# A nanobody interface on a DUF3067 protein

The target was a DUF3067 domain-containing protein from Cyanobacteriota. Its binding site combined a strand edge, a neighbouring helix, and the short helix and loops at the C-terminus.

Target sequence: MTGQELRQMLIDKWGHSYDVQLRRSQGKIFLQVMWKYLEQASFPMTEDEYQAHLDTIANYLHALGGTMQVQTFITQTRDRPRLGKAVSIPLDLGERASEWIL

Starting nanobody: EVQLVESGGGVVQPGGSLRLSCAASGFTIRNYYMYWYRQAAGIERELIASIGRSGTIKYVKSVKGRFTISRDNSENTMYLQMNSLRAEDTGLYYCATLIPDEDTDIITFHWGQGTLVTVSS

Predicted structure:
């Protein structure tokens, strides 16, 4: 999955180029879809910076083996990013995901 | 600052062996999961081996039985012993780790510059 494919998936699901980040929480790794998005006037990245960021995140997902988990979760979820509440996608990196970070 | 430096790459004939080193600074490898990736021309980097804090080791099928990952915590160095090398093992080999920011928990990947392995007759 490329960064452009990830961007398109976010647009297809929720209508905007949402910001994303990888985050550790309680010994687990999540891909978080944030409530801020490129199309907002206040968004702090240019389109080129945003695309480079998504390419980086997509590369991390590939390296972690989490690409299909993200695709499946986004397809199935009824949640959407909202002010102050990200959509947190758990990455199952094996039975002991905490050993990947901690 | 976090640095990873790979070394030990070179040119070998098929069936040969190489030992790669990954010297780490700015963090203690004992506390982190460590990875080896490789990148052939025109292809994205692929994970080939990992070693965890508890010593848990994983390999992809294409290298299992031929490659051995290890680390020396006293030297802060990870190794990849590569035996029975094949032409398809040619590529740039990277070591990597994931480091969470202590304040935000946002995760970044750290990679070395890579060491080139060429397997040719």
């Amino acid at each position: 999955m490329t960064g452009q494919e990830l961007r398109q998936m976010l647009i297809d699901k929720w209508g905007h180029s949402y910001d994303v980040q990888l985050r550790r929480s309680q010994g687990k790794i999540f891909l978080q879809v944030m409530w801020k998005y490129l199309e907002q006037a206040s968004f702090p990245m240019t389109e080129d910076e945003y695309q480079a960021h998504l390419d980086t995140i997509a590369n991390y997902l590939h390296a972690l083996g989490g690409t299909m988990q993200v695709q499946t979760f986004i397809t199935q979820t009824r949640d959407r990013p909202r002010l102050g509440k990200a959509v947190s996608i758990p990455l199952d990196l094996g039975e002991r995901a905490s050993e990947w970070i901690l | 600052e976090v640095q990873l430096v790979e070394s030990g790459g070179g040119v070998v004939q098929p069936g040969g062996s190489l030992r790669l080193s990954c010297a780490a600074s700015g963090f203690t490898i004992r506390n982190y999961y460590m990875y080896w990736y490789r990148q052939a021309a025109g292809i994205e980097r692929e994970l080939i081996a990992s070693i965890g804090r508890s010593g848990t080791i994983k390999y992809v099928k294409s290298v299992k039985g031929r490659f051995t990952i290890s680390r020396d915590n006293s030297e802060n160095t990870m190794y990849l012993q590569m035996n029975s090398l094949r032409a398809e093992d040619t590529g740039l080999y990277y070591c990597a780790t994931l480091i969470p920011d202590e304040d935000t928990d946002i995760i970044t990947f750290h990679w070395g510059q890579g060491t080139l392995v060429t397997v040719s007759s």

All structures and binding effects described here were computed rather than measured, so however plausible, they remain predictions. Residues are numbered sequentially along each chain, without an antibody numbering scheme.

In the starting model, the binder's third recognition loop, CDR3, lay along the strand, where Asp105 and Ile107 paired backbone to backbone with target Arg24 and Leu22. CDR1 and CDR2 met the C-terminal region around target Glu99 and Trp100. Each set of swaps was made in the working design, the best binder so far, and carried forward only if it improved predicted binding.

## Around the three recognition loops

Following S54F and F109Y, the target was predicted to be bound less well than by the starting design. Binder Ser54 had hydrogen-bonded to target Glu99, and binder Phe109 had rested against target Leu22 and Tyr60. No reliable pose emerged, but removing a hydroxyl from a polar contact, or adding one to a hydrophobic contact, could have been costly.

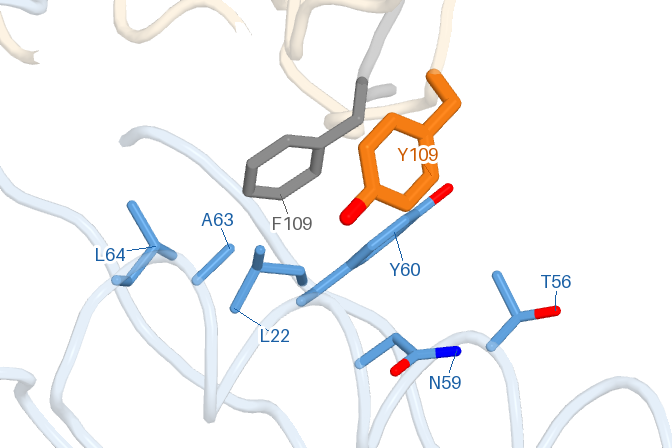
F109Y is shown with the old side chain in gray, the new one in orange, and target residues including Leu22 and Tyr60 in blue. Here and below, any dashes link polar atoms that lie close in one sampled model; the text counts only contacts that most of the models share.

Introducing Y35W and D105W sharply lowered predicted binding. Binder Tyr35 had lain against target Trp100 and hydrogen-bonded to its backbone, while binder Asp105 had formed a salt bridge with target Arg24. The variant could not be placed with confidence. Tryptophan offers neither the hydroxyl nor the negative charge, so either loss may have mattered.

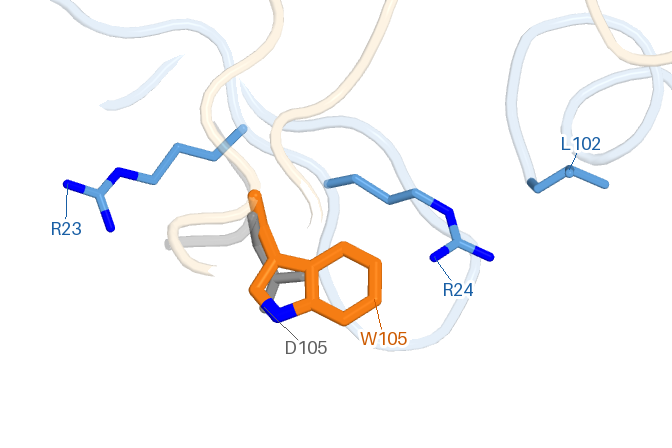
D105W is shown with target Arg23, Arg24 and Leu102.

The binder with K58L and L98F was a weaker predicted hit than the working design. Its Lys58 had lacked a steady partner, whereas its Leu98 had touched target Ile101. A rigid ring may have fitted that spot poorly, although the new pose was uncertain and the swaps were not separated.

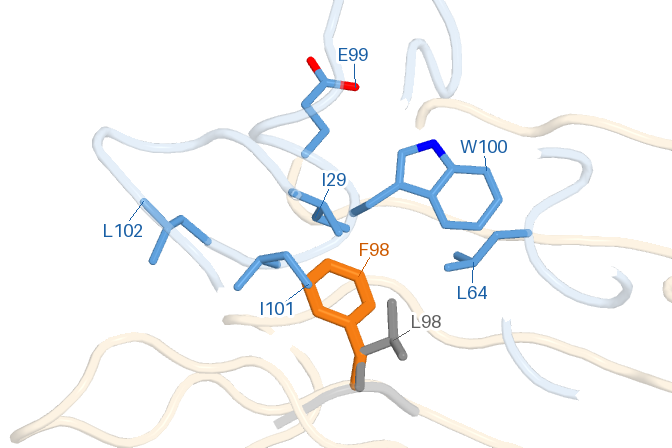
L98F is laid onto the earlier pose among target residues including Leu64, Trp100 and Ile101.

T104R alone was expected to weaken the complex greatly. Binder Thr104 had hydrogen-bonded to target Arg23 through its backbone, which arginine could in principle also do. Without a dependable pose the cause stayed open, but a long, positive side chain plausibly sat badly beside the target's arginines.

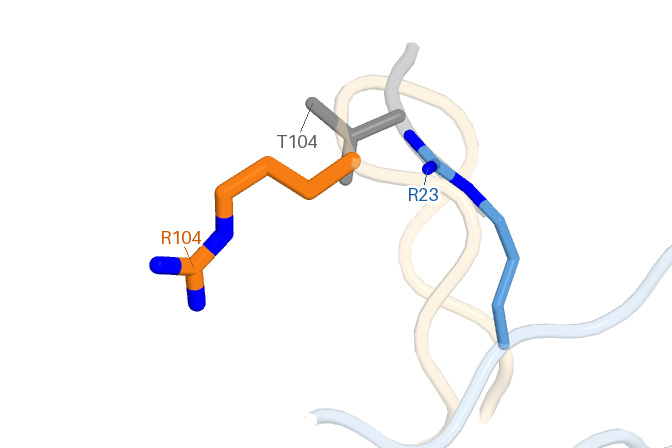
T104R is shown beside target Arg23.

Following P100Y and T104W, predicted binding was far worse than for the working design. Binder Pro100 had leaned on target Arg24, next to the bond between binder Thr104 and target Arg23. The new contacts were unresolved; bulky rings and the loss of proline's stiffness may have distorted CDR3.

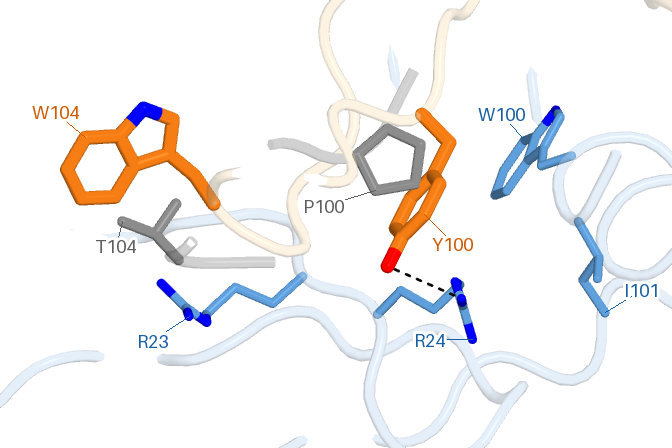
P100Y and T104W are shown with target Arg23, Arg24, Trp100 and Ile101.

Introducing R53F and I107M lowered computed binding, so the starting nanobody remained the working design. Binder Arg53 had hydrogen-bonded to the backbone of target Leu102, and binder Ile107 had nestled among target Leu22, Arg23, Arg24 and Ile29. A phenyl ring cannot make that bond, and flexible methionine may have packed less snugly, though no trustworthy pose was available to check either idea.

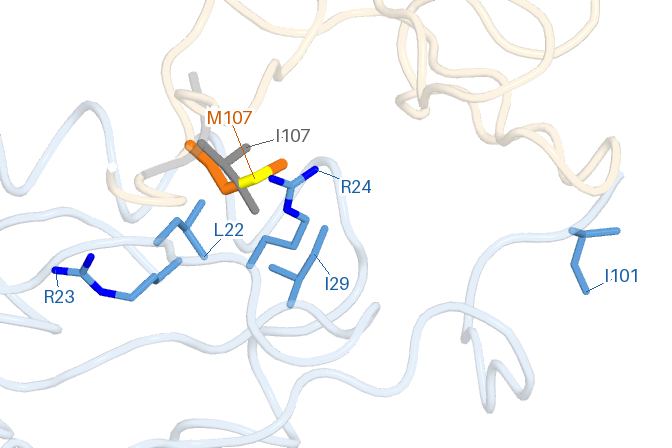
I107M is shown among target Leu22, Arg23, Arg24, Ile29 and Ile101.

## CDR1, CDR2 and the target's C-terminal region

The binder with Y33M and D101N was a stronger predicted hit and became the working design. Its Met33 kept tyrosine's contacts with target Glu99 and Trp100 and also reached Arg96, while binder position 101 only grazed target Arg24, before and after. Binder Arg53 gained hydrogen bonds to target Ser98 and Glu99, and binder Tyr35 lost its bond to target Trp100. Pliable methionine may have helped the loops settle, but neither swap was tested alone.

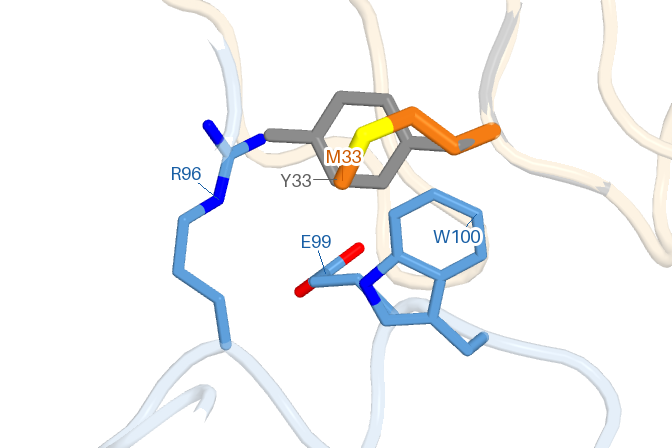
Y33M is shown with target Arg96, Glu99 and Trp100, with the old binder laid onto the new pose.

T56Q was expected to strengthen the complex and was carried forward. Binder Thr56 had by then been hydrogen-bonded to target Glu99, which glutamine hardly touched, so the local contact did not explain the gain. Changes elsewhere may have: binder Lys58 left the like-charged target Arg96 and met Trp100, while the binder's framework residues Glu44 and Leu47 reached target Asp55 and Asn59.

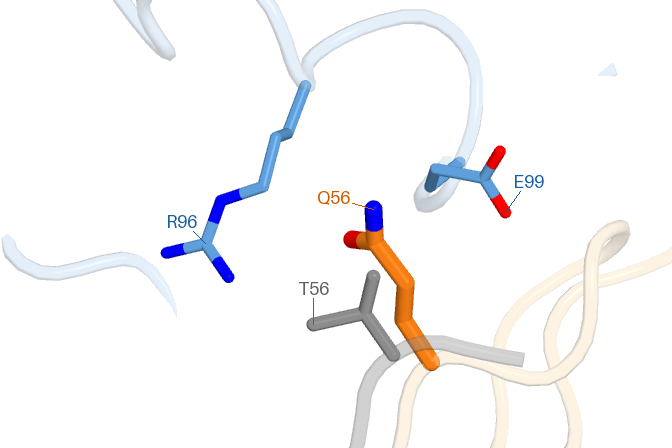
T56Q is shown with target Arg96 and Glu99.

## The strand edge and its surroundings

Following Y35R and D105E, the target was predicted to be bound about as well as by the working design, and the pair was not kept. In a shifted pose, binder Arg35 exchanged tyrosine's contact with target Tyr60 for one with Trp100 and a hydrogen bond to the Ala63 backbone. Binder Glu105 preserved the backbone pairing and salt bridge with target Arg24, suggesting that either acid could serve there.

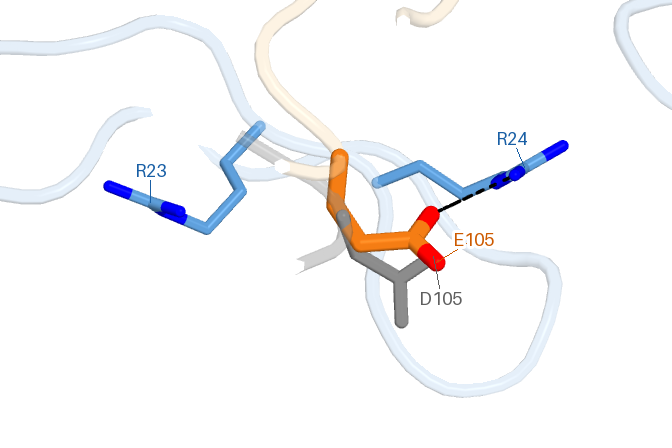
D105E is shown with target Arg23 and Arg24.

Introducing I107V lowered predicted binding steeply. Binder Val107 still paired with target Leu22 and lay along the strand, but it touched target Ile29 instead of Ile101. The pose moved, and binder Tyr35 left target Tyr60. Valine is only a carbon shorter than isoleucine, so close filling of this hydrophobic spot seemed important, although the contacts hardly accounted for so large a drop.

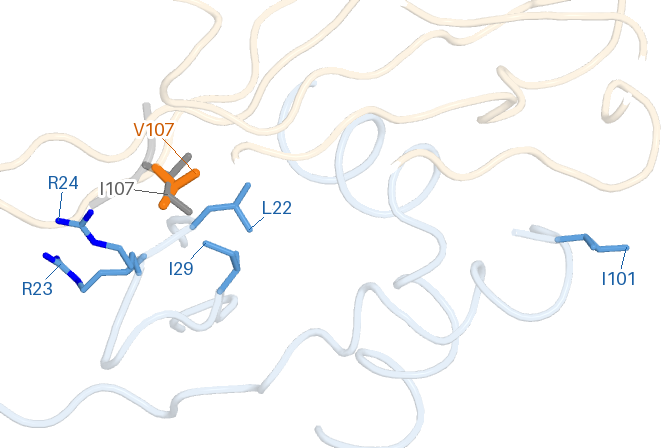
I107V is shown among target Leu22, Arg23, Arg24, Ile29 and Ile101.

The binder with S54R and P100W was a far weaker computed hit than the working design. Its Arg54 lost serine's hydrogen bonds to target Glu99 and found no steady partner, despite carrying the opposite charge. Its Trp100 stayed on target Arg24 but lacked proline's contact with Ile101. The binder shifted, perhaps because one or both side chains were too large.

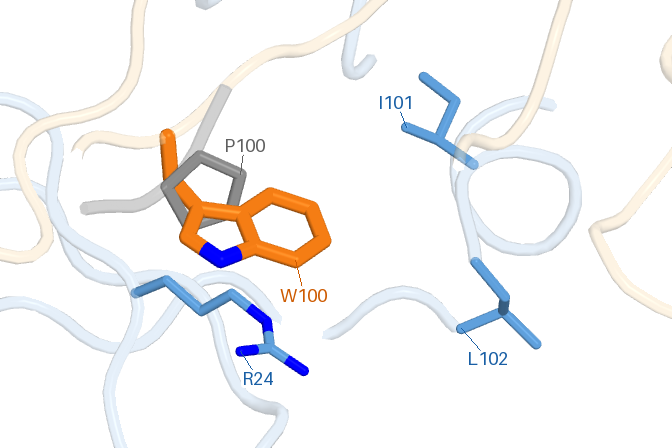
P100W is shown with target Arg24, Ile101 and Leu102.

P100V on its own was expected to weaken the complex. Valine touched target Arg24 and Ile101 just as proline had, yet the pose changed and binder Met33 came off target Trp100. Proline's ring restricts the backbone, so it probably contributed loop shape as well as contact.

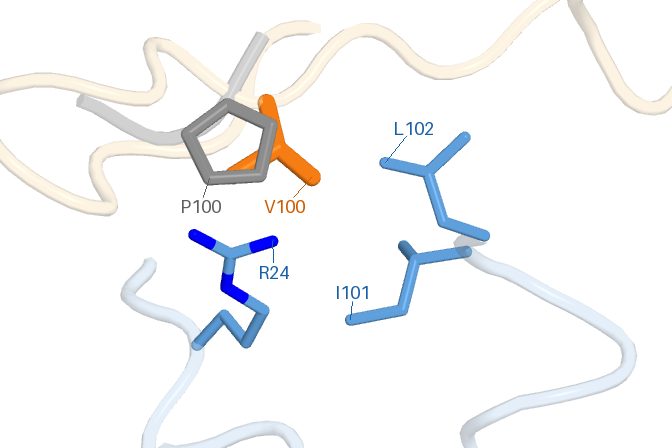
P100V is shown with target Arg24, Ile101 and Leu102.

Following Q56D and I107F, the target was modelled as bound far less well. Binder Asp56 gained a salt bridge with target Arg96 but sat near the negative Glu99, which glutamine had merely brushed. Binder Phe107 kept the backbone pairing with target Leu22 while trading Ile101 for Ile29. Charge repulsion, an oversized ring, or both could have outweighed the new salt bridge.

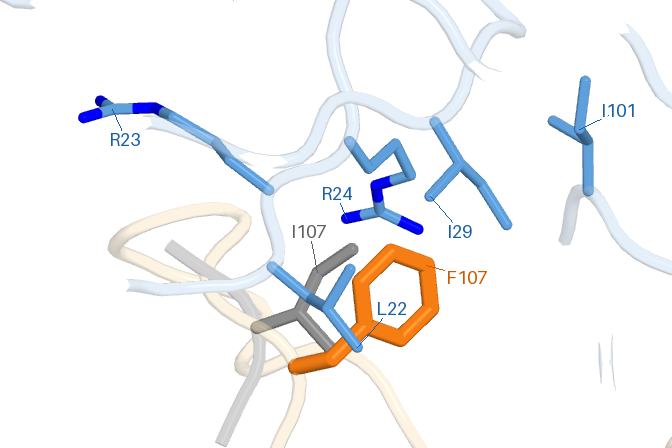
I107F is shown among target Leu22, Arg23, Arg24, Ile29 and Ile101.

Introducing S50R greatly reduced predicted binding. Binder Ser50 had scarcely reached target Trp100, whereas arginine hydrogen-bonded to the backbone of target Ala63. The binder moved, gaining contacts with target Ala63 and Leu64 and losing others with Tyr60 and Asp55. Making room for the long side chain apparently cost more than the new bond returned.

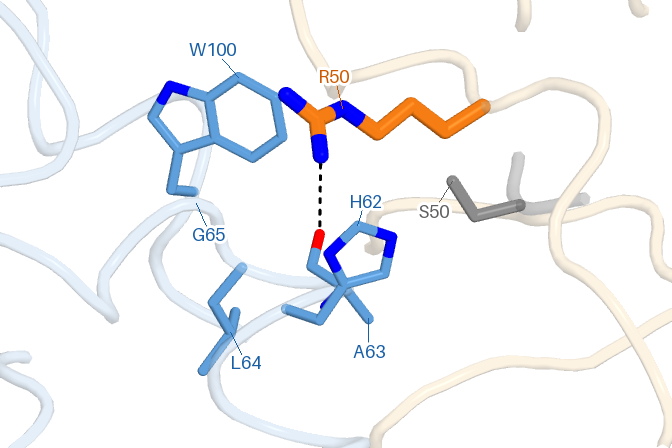
S50R is shown with target residues including Ala63, Leu64 and Trp100.

The binder with I106V was a weaker predicted hit, leaving the working design unchanged. Its Val106 still touched target Gln21, but its neighbour Ile107 slipped from target Ile101 to Ile29. Trimming one side chain may thus have altered how the next was seated.

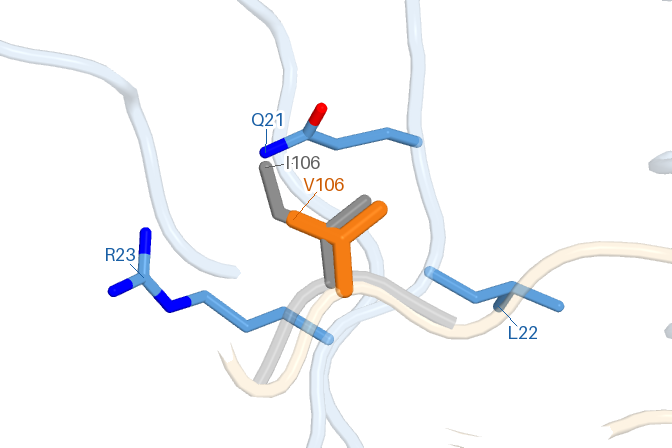
I106V is shown with target Gln21, Leu22 and Arg23.

## The helix around target Tyr60 and Ala63

Y35R and F109M together were expected to strengthen the complex, and both entered the working design. Binder position 35 moved from target Tyr60 to Trp100. Binder Phe109 had touched target Leu22, Thr56 and Tyr60; Met109 lay against Tyr60 and Ala63 and hydrogen-bonded to Tyr60 through its own backbone. In the shifted pose, binder Tyr37 bonded to target Ala63, and binder Glu44 left the like-charged target Asp55. A better fit along the helix was plausible, but neither swap was isolated, and Y35R had brought no gain alongside D105E.

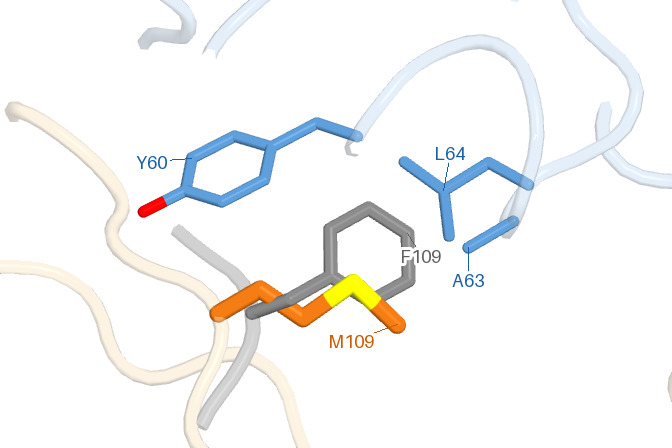
F109M is shown with target Tyr60, Ala63 and Leu64, with the old binder laid onto the new pose.

Following M33I and R35Y, predicted binding was worse than for the new working design. Binder Met33 had spanned target Glu95, Glu99 and Trp100, whereas the shorter, branched isoleucine reached only Trp100. Binder Tyr35 gave up arginine's contact with target Trp100 and bonded to the Ala63 backbone. Either swap may have hurt by thinning contact with the target's C-terminal region.

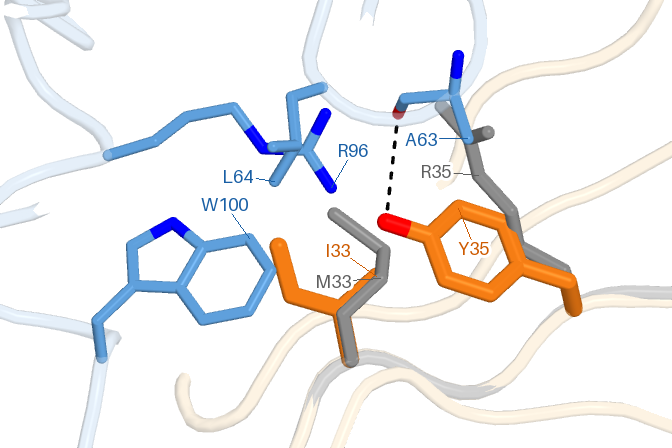
R35Y and M33I are shown with target Ala63, Leu64, Arg96 and Trp100, with the old binder laid onto the new pose.

Introducing D105Y and M109F lowered computed binding by a wide margin. Binder Tyr105 kept the backbone pairing with target Arg24 but lost the salt bridge, and binder Glu102 lost its bridge to the same arginine. Binder Phe109 retained methionine's contacts and added target Leu64. The lost charge pairing therefore seemed the likelier cause, though the swaps came together.

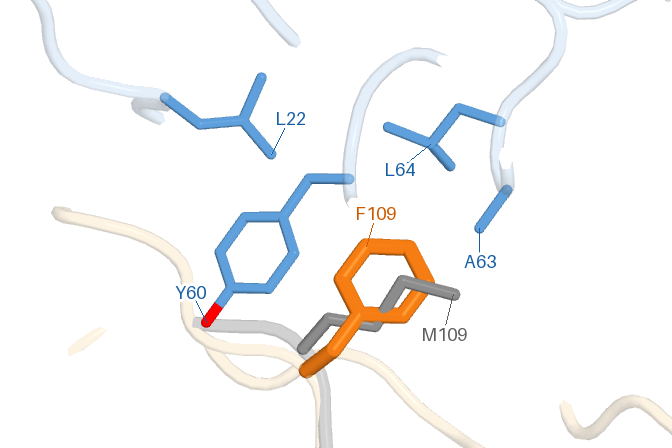
M109F is shown with target Leu22, Tyr60, Ala63 and Leu64.

## The whole interface

The best design carried Y33M, Y35R, T56Q, D101N and F109M. Its interface was modelled with confidence, and it was predicted to bind far better than the start.

Final sequence: EVQLVESGGGVVQPGGSLRLSCAASGFTIRNYMMRWYRQAAGIERELIASIGRSGQIKYVKSVKGRFTISRDNSENTMYLQMNSLRAEDTGLYYCATLIPNEDTDIITMHWGQGTLVTVSS

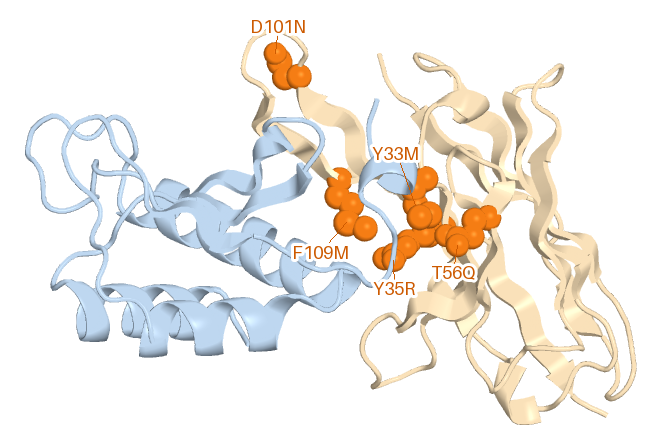
The final complex is shown with the target in pale blue, the binder in pale orange, and the side chains that differ from the start as orange spheres.

Along the target's strand, the predictions favored backbone pairing by CDR3, with binder Pro100, Ile106 and Ile107 in place and an acid at 105, supported by Glu102, facing target Arg24. At the helix, they favored binder Met109, in company with Arg35, and framework Tyr37 against target Ala63. Near target Glu99 and Trp100, they favored long, flexible side chains at binder positions 33 and 35, hydrogen bonding from Arg53 and Ser54, and glutamine over threonine at 56.

The clearest things to avoid in the binder, each tested alone, were valine at 100, 106 or 107 and arginine at 50 or 104. Paired swaps also argued, less directly, against new aromatic rings in CDR3 and against removing the negative charge opposite target Arg24.